# Side-chain recognition between a minibinder and a DUF1415 protein

The starting design was a 66-residue minibinder, modelled with its second and third helices lying against a mostly helical face of its target, a DUF1415 domain-containing protein from Alteromonadaceae.

Target sequence: MKLEDRVAIATREWVANVVIGYNFCPFARPVFEPDRIKYAVDHSDNVADVLETLYQGCLELRENDNIATTLVIFDNCAQNFDDYLDVLAMAERLMEQSGFSGEFQLASFHPDYQFDGEDESSPGNFTNRSPYPTLHIIREHDIEQAMRGKEDSSAIYERNMRKAESFGCEHFASILDDLRKR

Starting design: FREEVLSYVASINDADELERAYRFYMGYLERAIKSRLLSREETEEAEDFVVDLLLTFRETAARIAQ

This is the structural model for those sequences.
Amino acid sequence: MKLEDRVAIATREWVANVVIGYNFCPFARPVFEPDRIKYAVDHSDNVADVLETLYQGCLELRENDNIATTLVIFDNCAQNFDDYLDVLAMAERLMEQSGFSGEFQLASFHPDYQFDGEDESSPGNFTNRSPYPTLHIIREHDIEQAMRGKEDSSAIYERNMRKAESFGCEHFASILDDLRKR
Amino acid sequence: FREEVLSYVASINDADELERAYRFYMGYLERAIKSRLLSREETEEAEDFVVDLLLTFRETAARIAQ
Repeated sequence: MKLEDRVAIATREWVANVVIGYNFCPFARPVFEPDRIKYAVDHSDNVADVLETLYQGCLELRENDNIATTLVIFDNCAQNFDDYLDVLAMAERLMEQSGFSGEFQLASFHPDYQFDGEDESSPGNFTNRSPYPTLHIIREHDIEQAMRGKEDSSAIYERNMRKAESFGCEHFASILDDLRKR
Repeated sequence: FREEVLSYVASINDADELERAYRFYMGYLERAIKSRLLSREETEEAEDFVVDLLLTFRETAARIAQ
């Protein structure tokens, strides 16, 4: 499959080179390699359009098994992390009110992502720092299958933190800067 | 205010009027949230309002299209 949007291309390279390359999400490769990730870019400058793209992404996933998961990527809205958190709050509420919350869940990614309780300078934040603000729509069933008989999420989190710390912030920041320049 | 806006939007029968009303109130709410002049509680109420308005818009648009 060909991607023509530069924002989608940068995000796909981030998935390949960072998420998979540093094993930050051990479940990403099985859906990346068969090209089953949908990159839905929204270039609009308003939150309403981003939320509508998210809604349509959920409807599409419900009807199309060929798409394993969808990344909703927005490059012209909520570039500030605090503004992104407002979008995330509205997105979570939308999932609940639309009846999607038992079927899908969202994972959050942002260029300035900061985990609760972590310092802004913590290298571990880079596990969730994407080139552009992103909402990841994940099928609940796939999470349940992926976690069956495997290490728990806290073990994955701690391993990711140690790996990010070993390379340091400057290392990951430079990768992200190069991706956004493209 | 919220109840009145949602009731108005739900009552619209013209697609162009619906789009104009939706964009006007969404723009207002987004600007209010981004202003950082709202308390945390007021921000949460405005965010809930955005979601209700989006869903009301979709229901109304579907009704008009049938």

Binder helix 2 ran from target residues Asn46 through Asp49 toward Asp86, and the following loop placed the binder's Arg36 beside a cluster of target aspartates. Helix 3 laid valines and leucines over a hydrophobic patch formed by the target's Leu51, Met90 and Leu94, with Glu52, Tyr55 and Arg93 around it.

All structures and binding outcomes here were computed, and none was checked by experiment. Each mutant was made from the running best, initially the starting design, and compared with it.

## 1. R36G

The binder's loop residue Arg36 formed salt bridges with target Asp83 and Asp86, and lay against Asp82 while hydrogen-bonding to its backbone. With glycine in its place, predicted binding was far weaker, and the mutation was dropped. Gly36 made no lasting contact with the target. The loss of a positive charge beside the acidic cluster probably accounted for much of the cost, though a more flexible loop may have added to it.

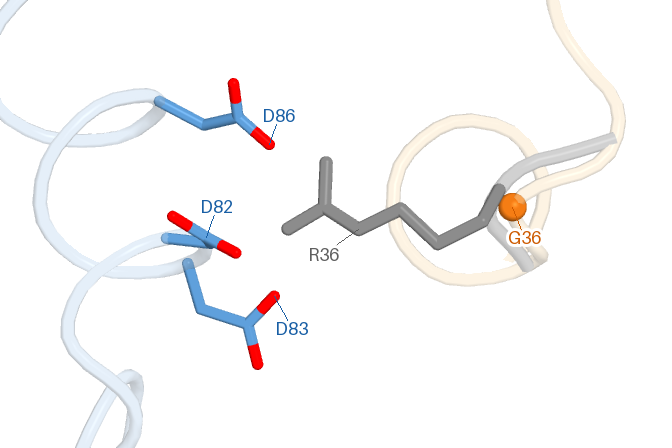
R36G beside target Asp82, Asp83 and Asp86, with the old side chain in gray, the new one in orange and target residues in blue. In every panel, a dashed line is a polar contact in that particular model; only those that persist from model to model count as bonds in the text.

## 2. L54F

Leu54, on binder helix 3, rested against target Leu51 and Glu52. Changing it to phenylalanine had a positive predicted effect, and this mutant became the running best. The ring kept those partners and also reached target Tyr55 and Leu94. A larger, flat side chain apparently covered hydrophobic surface that leucine had left unused.

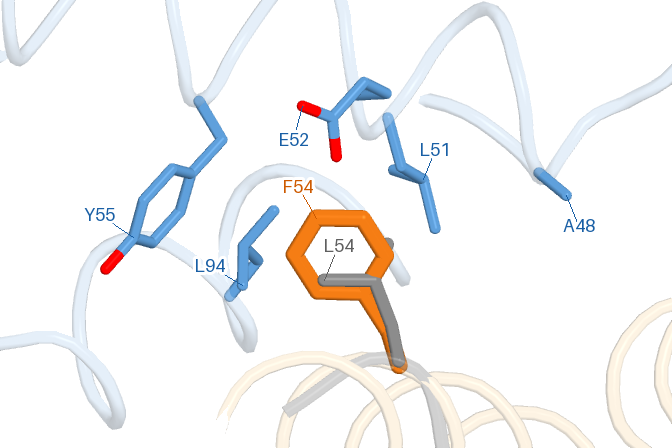
L54F among target Ala48, Leu51, Glu52, Tyr55 and Leu94.

## 3. I33G

Glycine replaced Ile33 of binder helix 2, which touched target Asp86 and Met90. Predicted binding became much weaker, so isoleucine stayed. Gly33 had no steady partner, and farther along the helix the binder's Arg23 lost its bonds to target Asn46 and Asp49. Glycine both removes packing surface and favors helices poorly, so it may have loosened the seating of the whole helix.

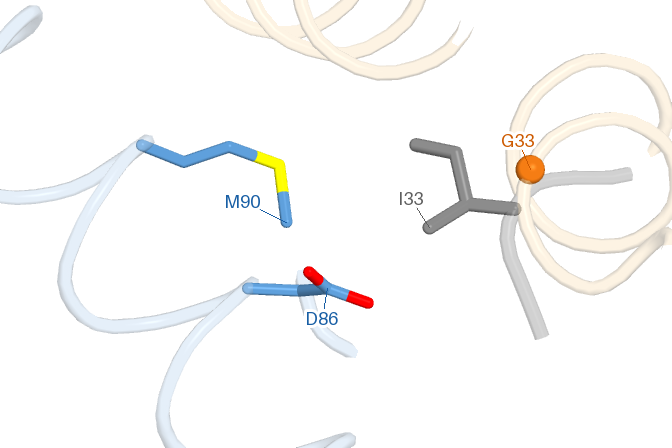
I33G with target Asp86 and Met90.

## 4. Y22M

The ring of Tyr22, on binder helix 2, lay over target Ala48. The predicted effect of substituting methionine was strongly negative, and the running best stood. Met22 only grazed that alanine, and the hydrogen bond from binder Arg23 to target Asn46 disappeared. A broad, rigid ring probably covered the small methyl group better than a flexible chain could.

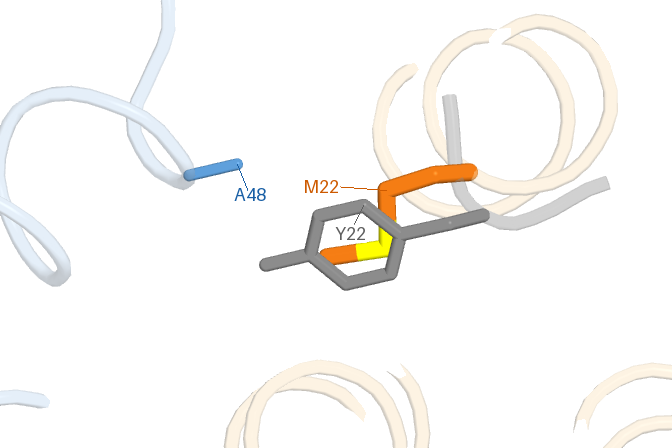
Y22M next to target Ala48.

## 5. R36F

This mutant put phenylalanine in place of the binder's Arg36, the partner of target Asp82, Asp83 and Asp86. It was predicted to bind far more weakly and was set aside. Like glycine, phenylalanine found no stable contact. Bulk did not substitute for arginine, which suggests that the acidic cluster called for charge and hydrogen-bond donors.

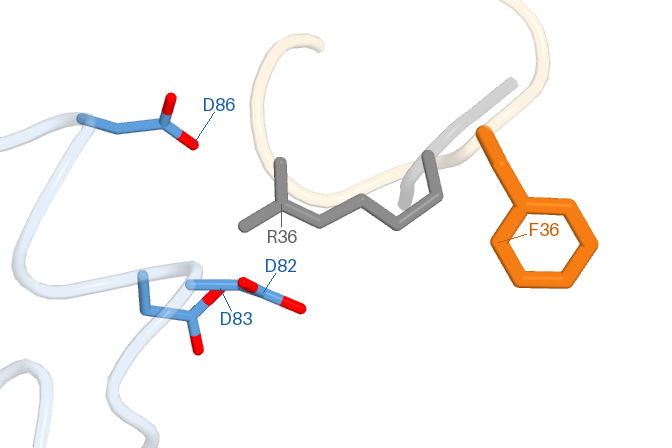
R36F with target Asp82, Asp83 and Asp86.

## 6. E47K

Glu47, on binder helix 3, touched target Met90 and sat close to the similarly charged Asp86. Reversing its charge with lysine made predicted binding stronger, and E47K joined L54F in the running best.

Lys47 formed a salt bridge with target Asp86 and extended along Ala89, Met90 and Arg93. The binder's Glu44 also gained a salt bridge and a backbone hydrogen bond with target Arg93. Turning repulsion into attraction likely outweighed both the lysine's closeness to that positive arginine and the lost packing of binder Arg36 against target Asp82.

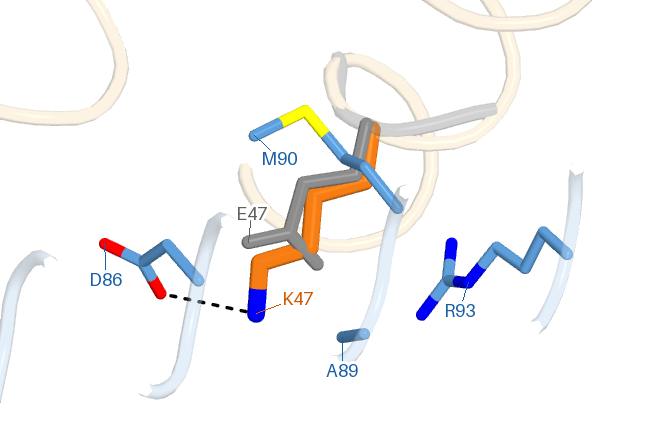
E47K alongside target Asp86, Ala89, Met90 and Arg93.

## 7. F54Y

Tyrosine added a hydroxyl to the binder's Phe54, which contacted target Leu51, Glu52, Tyr55 and Leu94. Predicted binding was essentially unchanged, and phenylalanine was retained. Tyr54 preserved the packing and made a hydrogen bond to target Glu52. That bond may only have repaid the cost of taking water away from the polar groups, leaving the ring as the useful part.

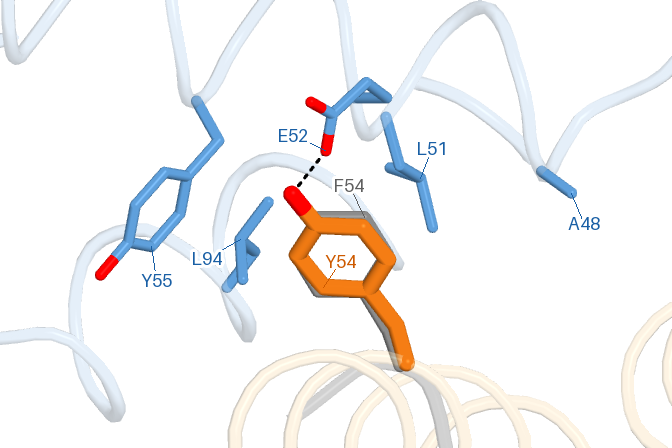
F54Y among target Ala48, Leu51, Glu52, Tyr55 and Leu94.

## 8. V51L

Val51 of binder helix 3 nestled among target Met90, Arg93 and Leu94. Lengthening it to leucine weakened predicted binding, and the mutation was not kept. Leu51 of the binder still met target Arg93 and Leu94 but no longer Met90, while binder Leu55 lost touch with target Leu94. The site seemed to fit valine closely, so a longer side chain may have nudged the helix out of place.

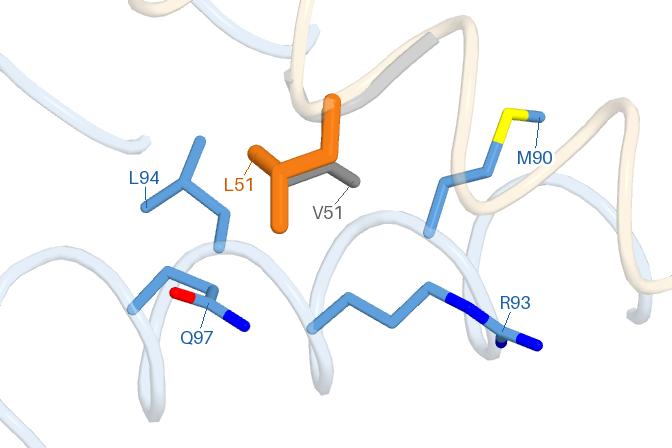
V51L with target Met90, Arg93, Leu94 and Gln97.

## 9. V51F

The same binder valine, seated against target Met90, Arg93 and Leu94, was next changed to phenylalanine. The predicted effect was large and negative, and valine remained. The mutant could not be placed on the target with confidence, so there were no new contacts to interpret. Crowding by the ring is a plausible cause, in keeping with the milder result for leucine.

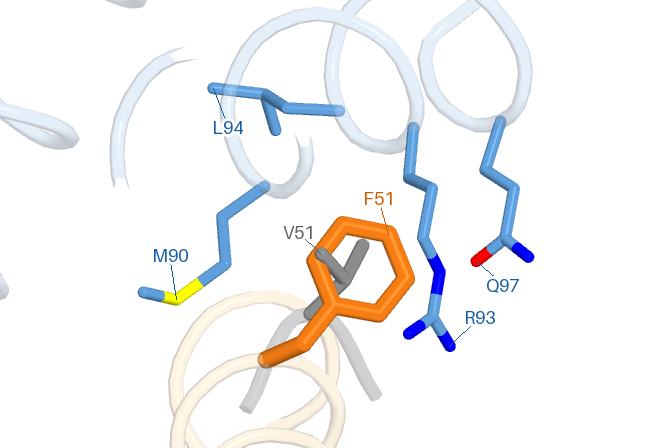
V51F with target Met90, Arg93, Leu94 and Gln97.

## 10. E44W

Glu44, on binder helix 3, held target Arg93 through a salt bridge and a backbone hydrogen bond. Exchanging it for tryptophan had a roughly neutral predicted effect, which left the running best in place. Trp44 made no persistent contact, and binder Lys47 also ceased to touch target Arg93. Perhaps the salt bridge was worth little, or its loss was offset by less repulsion between the lysine and arginine; the contacts did not settle this.

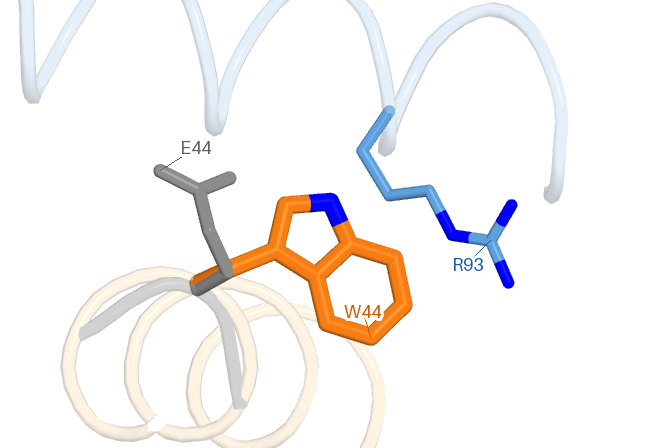
E44W near target Arg93.

## 11. V51D

Aspartate brought a negative charge to binder position 51, where valine contacted target Met90, Arg93 and Leu94. Far weaker predicted binding followed, and the mutant was discarded. No reliable bound arrangement emerged. Aspartate is close to valine in size, so the likely penalty was burying a charge against hydrophobic side chains, even with the target's Arg93 nearby.

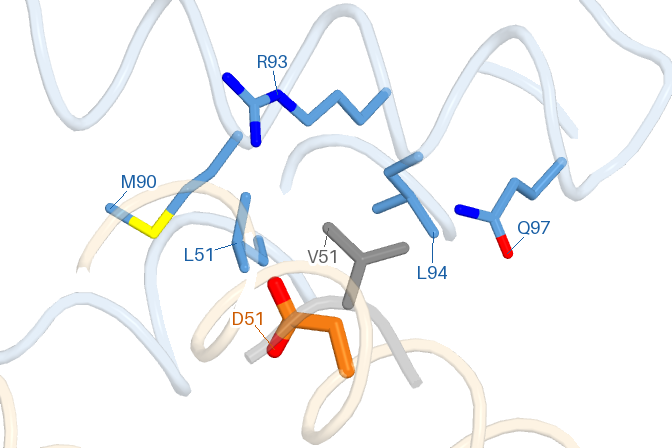
V51D laid onto the earlier design's pose, with target Leu51, Met90, Arg93, Leu94 and Gln97.

## 12. Y22A

The binder's Tyr22, which covered target Ala48, was trimmed to alanine. Predicted binding weakened sharply, so tyrosine was kept. Ala22 made no steady contact, and binder Arg23 lost its links to target Asn46 and Asp49. Because alanine and methionine both suit helices, their shared outcome pointed to the missing ring, which may also have helped position the neighboring arginine.

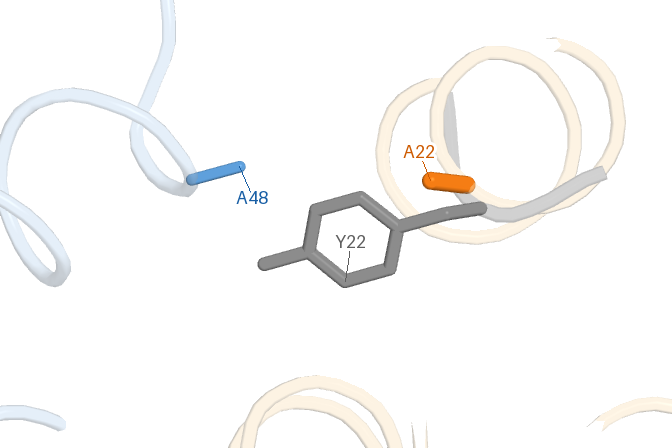
Y22A next to target Ala48.

## 13. I33P

In the running best, Ile33 of binder helix 2 leaned on target Asp86. Proline here had a strongly negative predicted effect and was not carried forward. Pro33 had no lasting partner, binder Lys34 and Arg36 lost their contacts with target Asp83, and binder Arg23 lost its hydrogen bond to target Asn46. Proline lacks the backbone NH that a helix uses, so, as with glycine, lost packing and a disturbed helix could both have contributed.

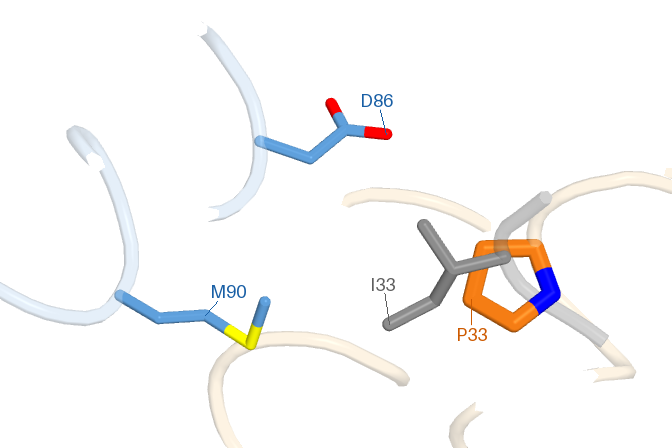
I33P with target Asp86 and Met90.

## 14. K47N

Asparagine replaced the binder's Lys47, which paired with target Asp86 and lay along Ala89, Met90 and Arg93. Binding was predicted to be weaker, and lysine stayed. Asn47 hydrogen-bonded to target Asp86 and still touched Met90, but did not reach Ala89 or Arg93. That arginine lost binder Glu44 and gained a salt bridge to binder Asp52. A short, neutral side chain apparently could not replace lysine's combination of charge and reach.

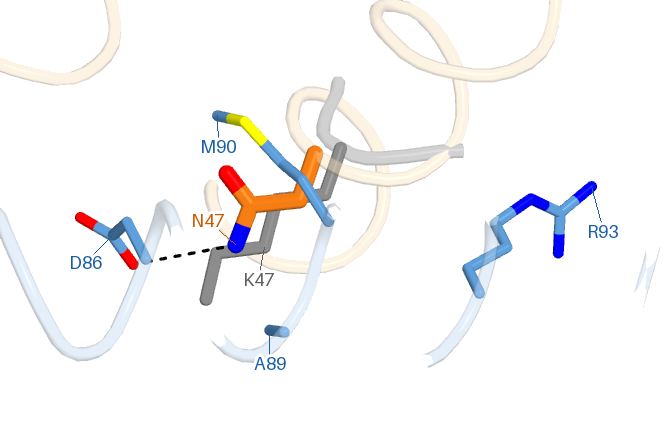
K47N alongside target Asp86, Ala89, Met90 and Arg93.

## 15. F54I

The binder's Phe54, spanning target Leu51, Glu52, Tyr55 and Leu94, was changed to isoleucine. The mutation made predicted binding much weaker and was rejected. Of those target residues, Ile54 touched only Leu51. Binder Tyr22 also traded its packing against target Ala48 for a hydrogen bond to Glu52. Hydrophobicity alone seemed insufficient, since both aromatic residues had bridged a patch that neither leucine nor isoleucine could span.

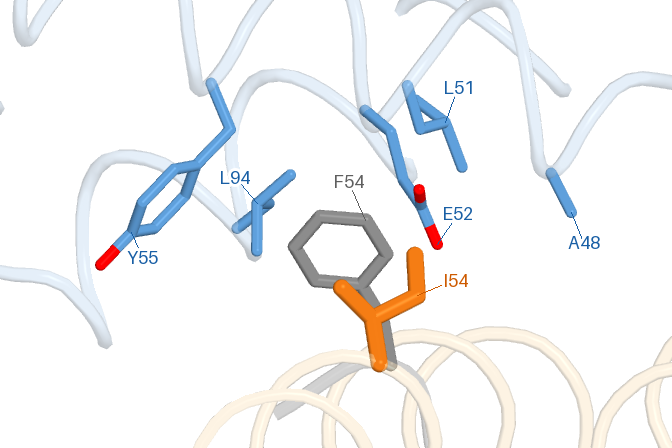
F54I among target Ala48, Leu51, Glu52, Tyr55 and Leu94.

## 16. E30L

Glu30, on binder helix 2, sat against target Asn46 and Val47 and hydrogen-bonded to the backbone of the latter. With leucine there, the predicted effect was negative, and glutamate was retained. Leu30 touched target Val47 and Met90 but could not form the hydrogen bond, and binder Tyr22 and Arg23 lost contacts with target Asn46, Ala48 and Asp49. The directional bond probably held helix 2 in register in a way that hydrophobic contact did not.

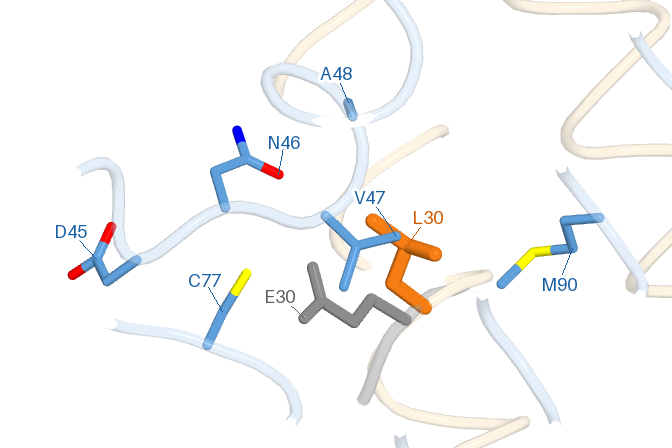
E30L with target Asp45, Asn46, Val47, Ala48, Cys77 and Met90.

## The final design and what the target favors

The best design overall was L54F+E47K. Its predicted binding was far stronger than that of the starting design, and its interface was modelled with confidence.

Final design: FREEVLSYVASINDADELERAYRFYMGYLERAIKSRLLSREETEEAKDFVVDLFLTFRETAARIAQ

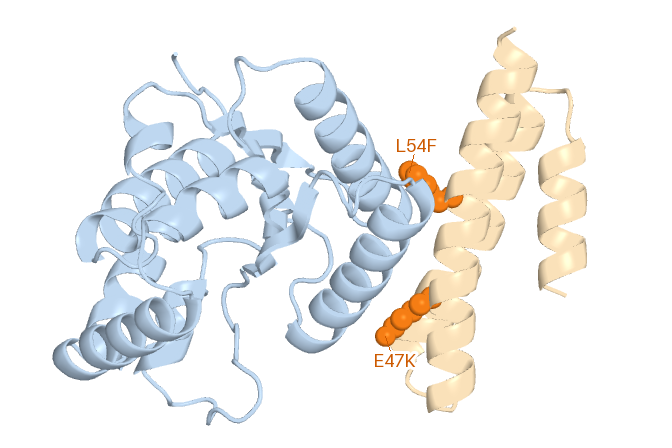
The whole final complex, with the target in pale blue, the binder in pale orange and the L54F+E47K side chains as orange spheres.

Over the target's hydrophobic patch, the predictions favor closely matched shapes on binder helix 3. Position 54 wants an aromatic ring, phenylalanine or tyrosine, that reaches from target Leu51 to Tyr55 and Leu94. Binder position 51 wants a compact hydrophobic residue, with valine preferred to the larger or charged alternatives tried.

At the target's acidic cluster, they favor long, positive side chains: binder Arg36 facing target Asp83 and Asp86, and binder Lys47 facing target Asp86. On binder helix 2, they favor the ring of Tyr22, the backbone-binding carboxylate of Glu30 and the packing of Ile33. Binder position 44 appears more forgiving, as it tolerated tryptophan despite losing a salt bridge.

The predictions argue against an acidic residue beside target Asp86, an uncharged one at binder position 36, glycine or proline at position 33, and giving up the ring at position 22 or 54.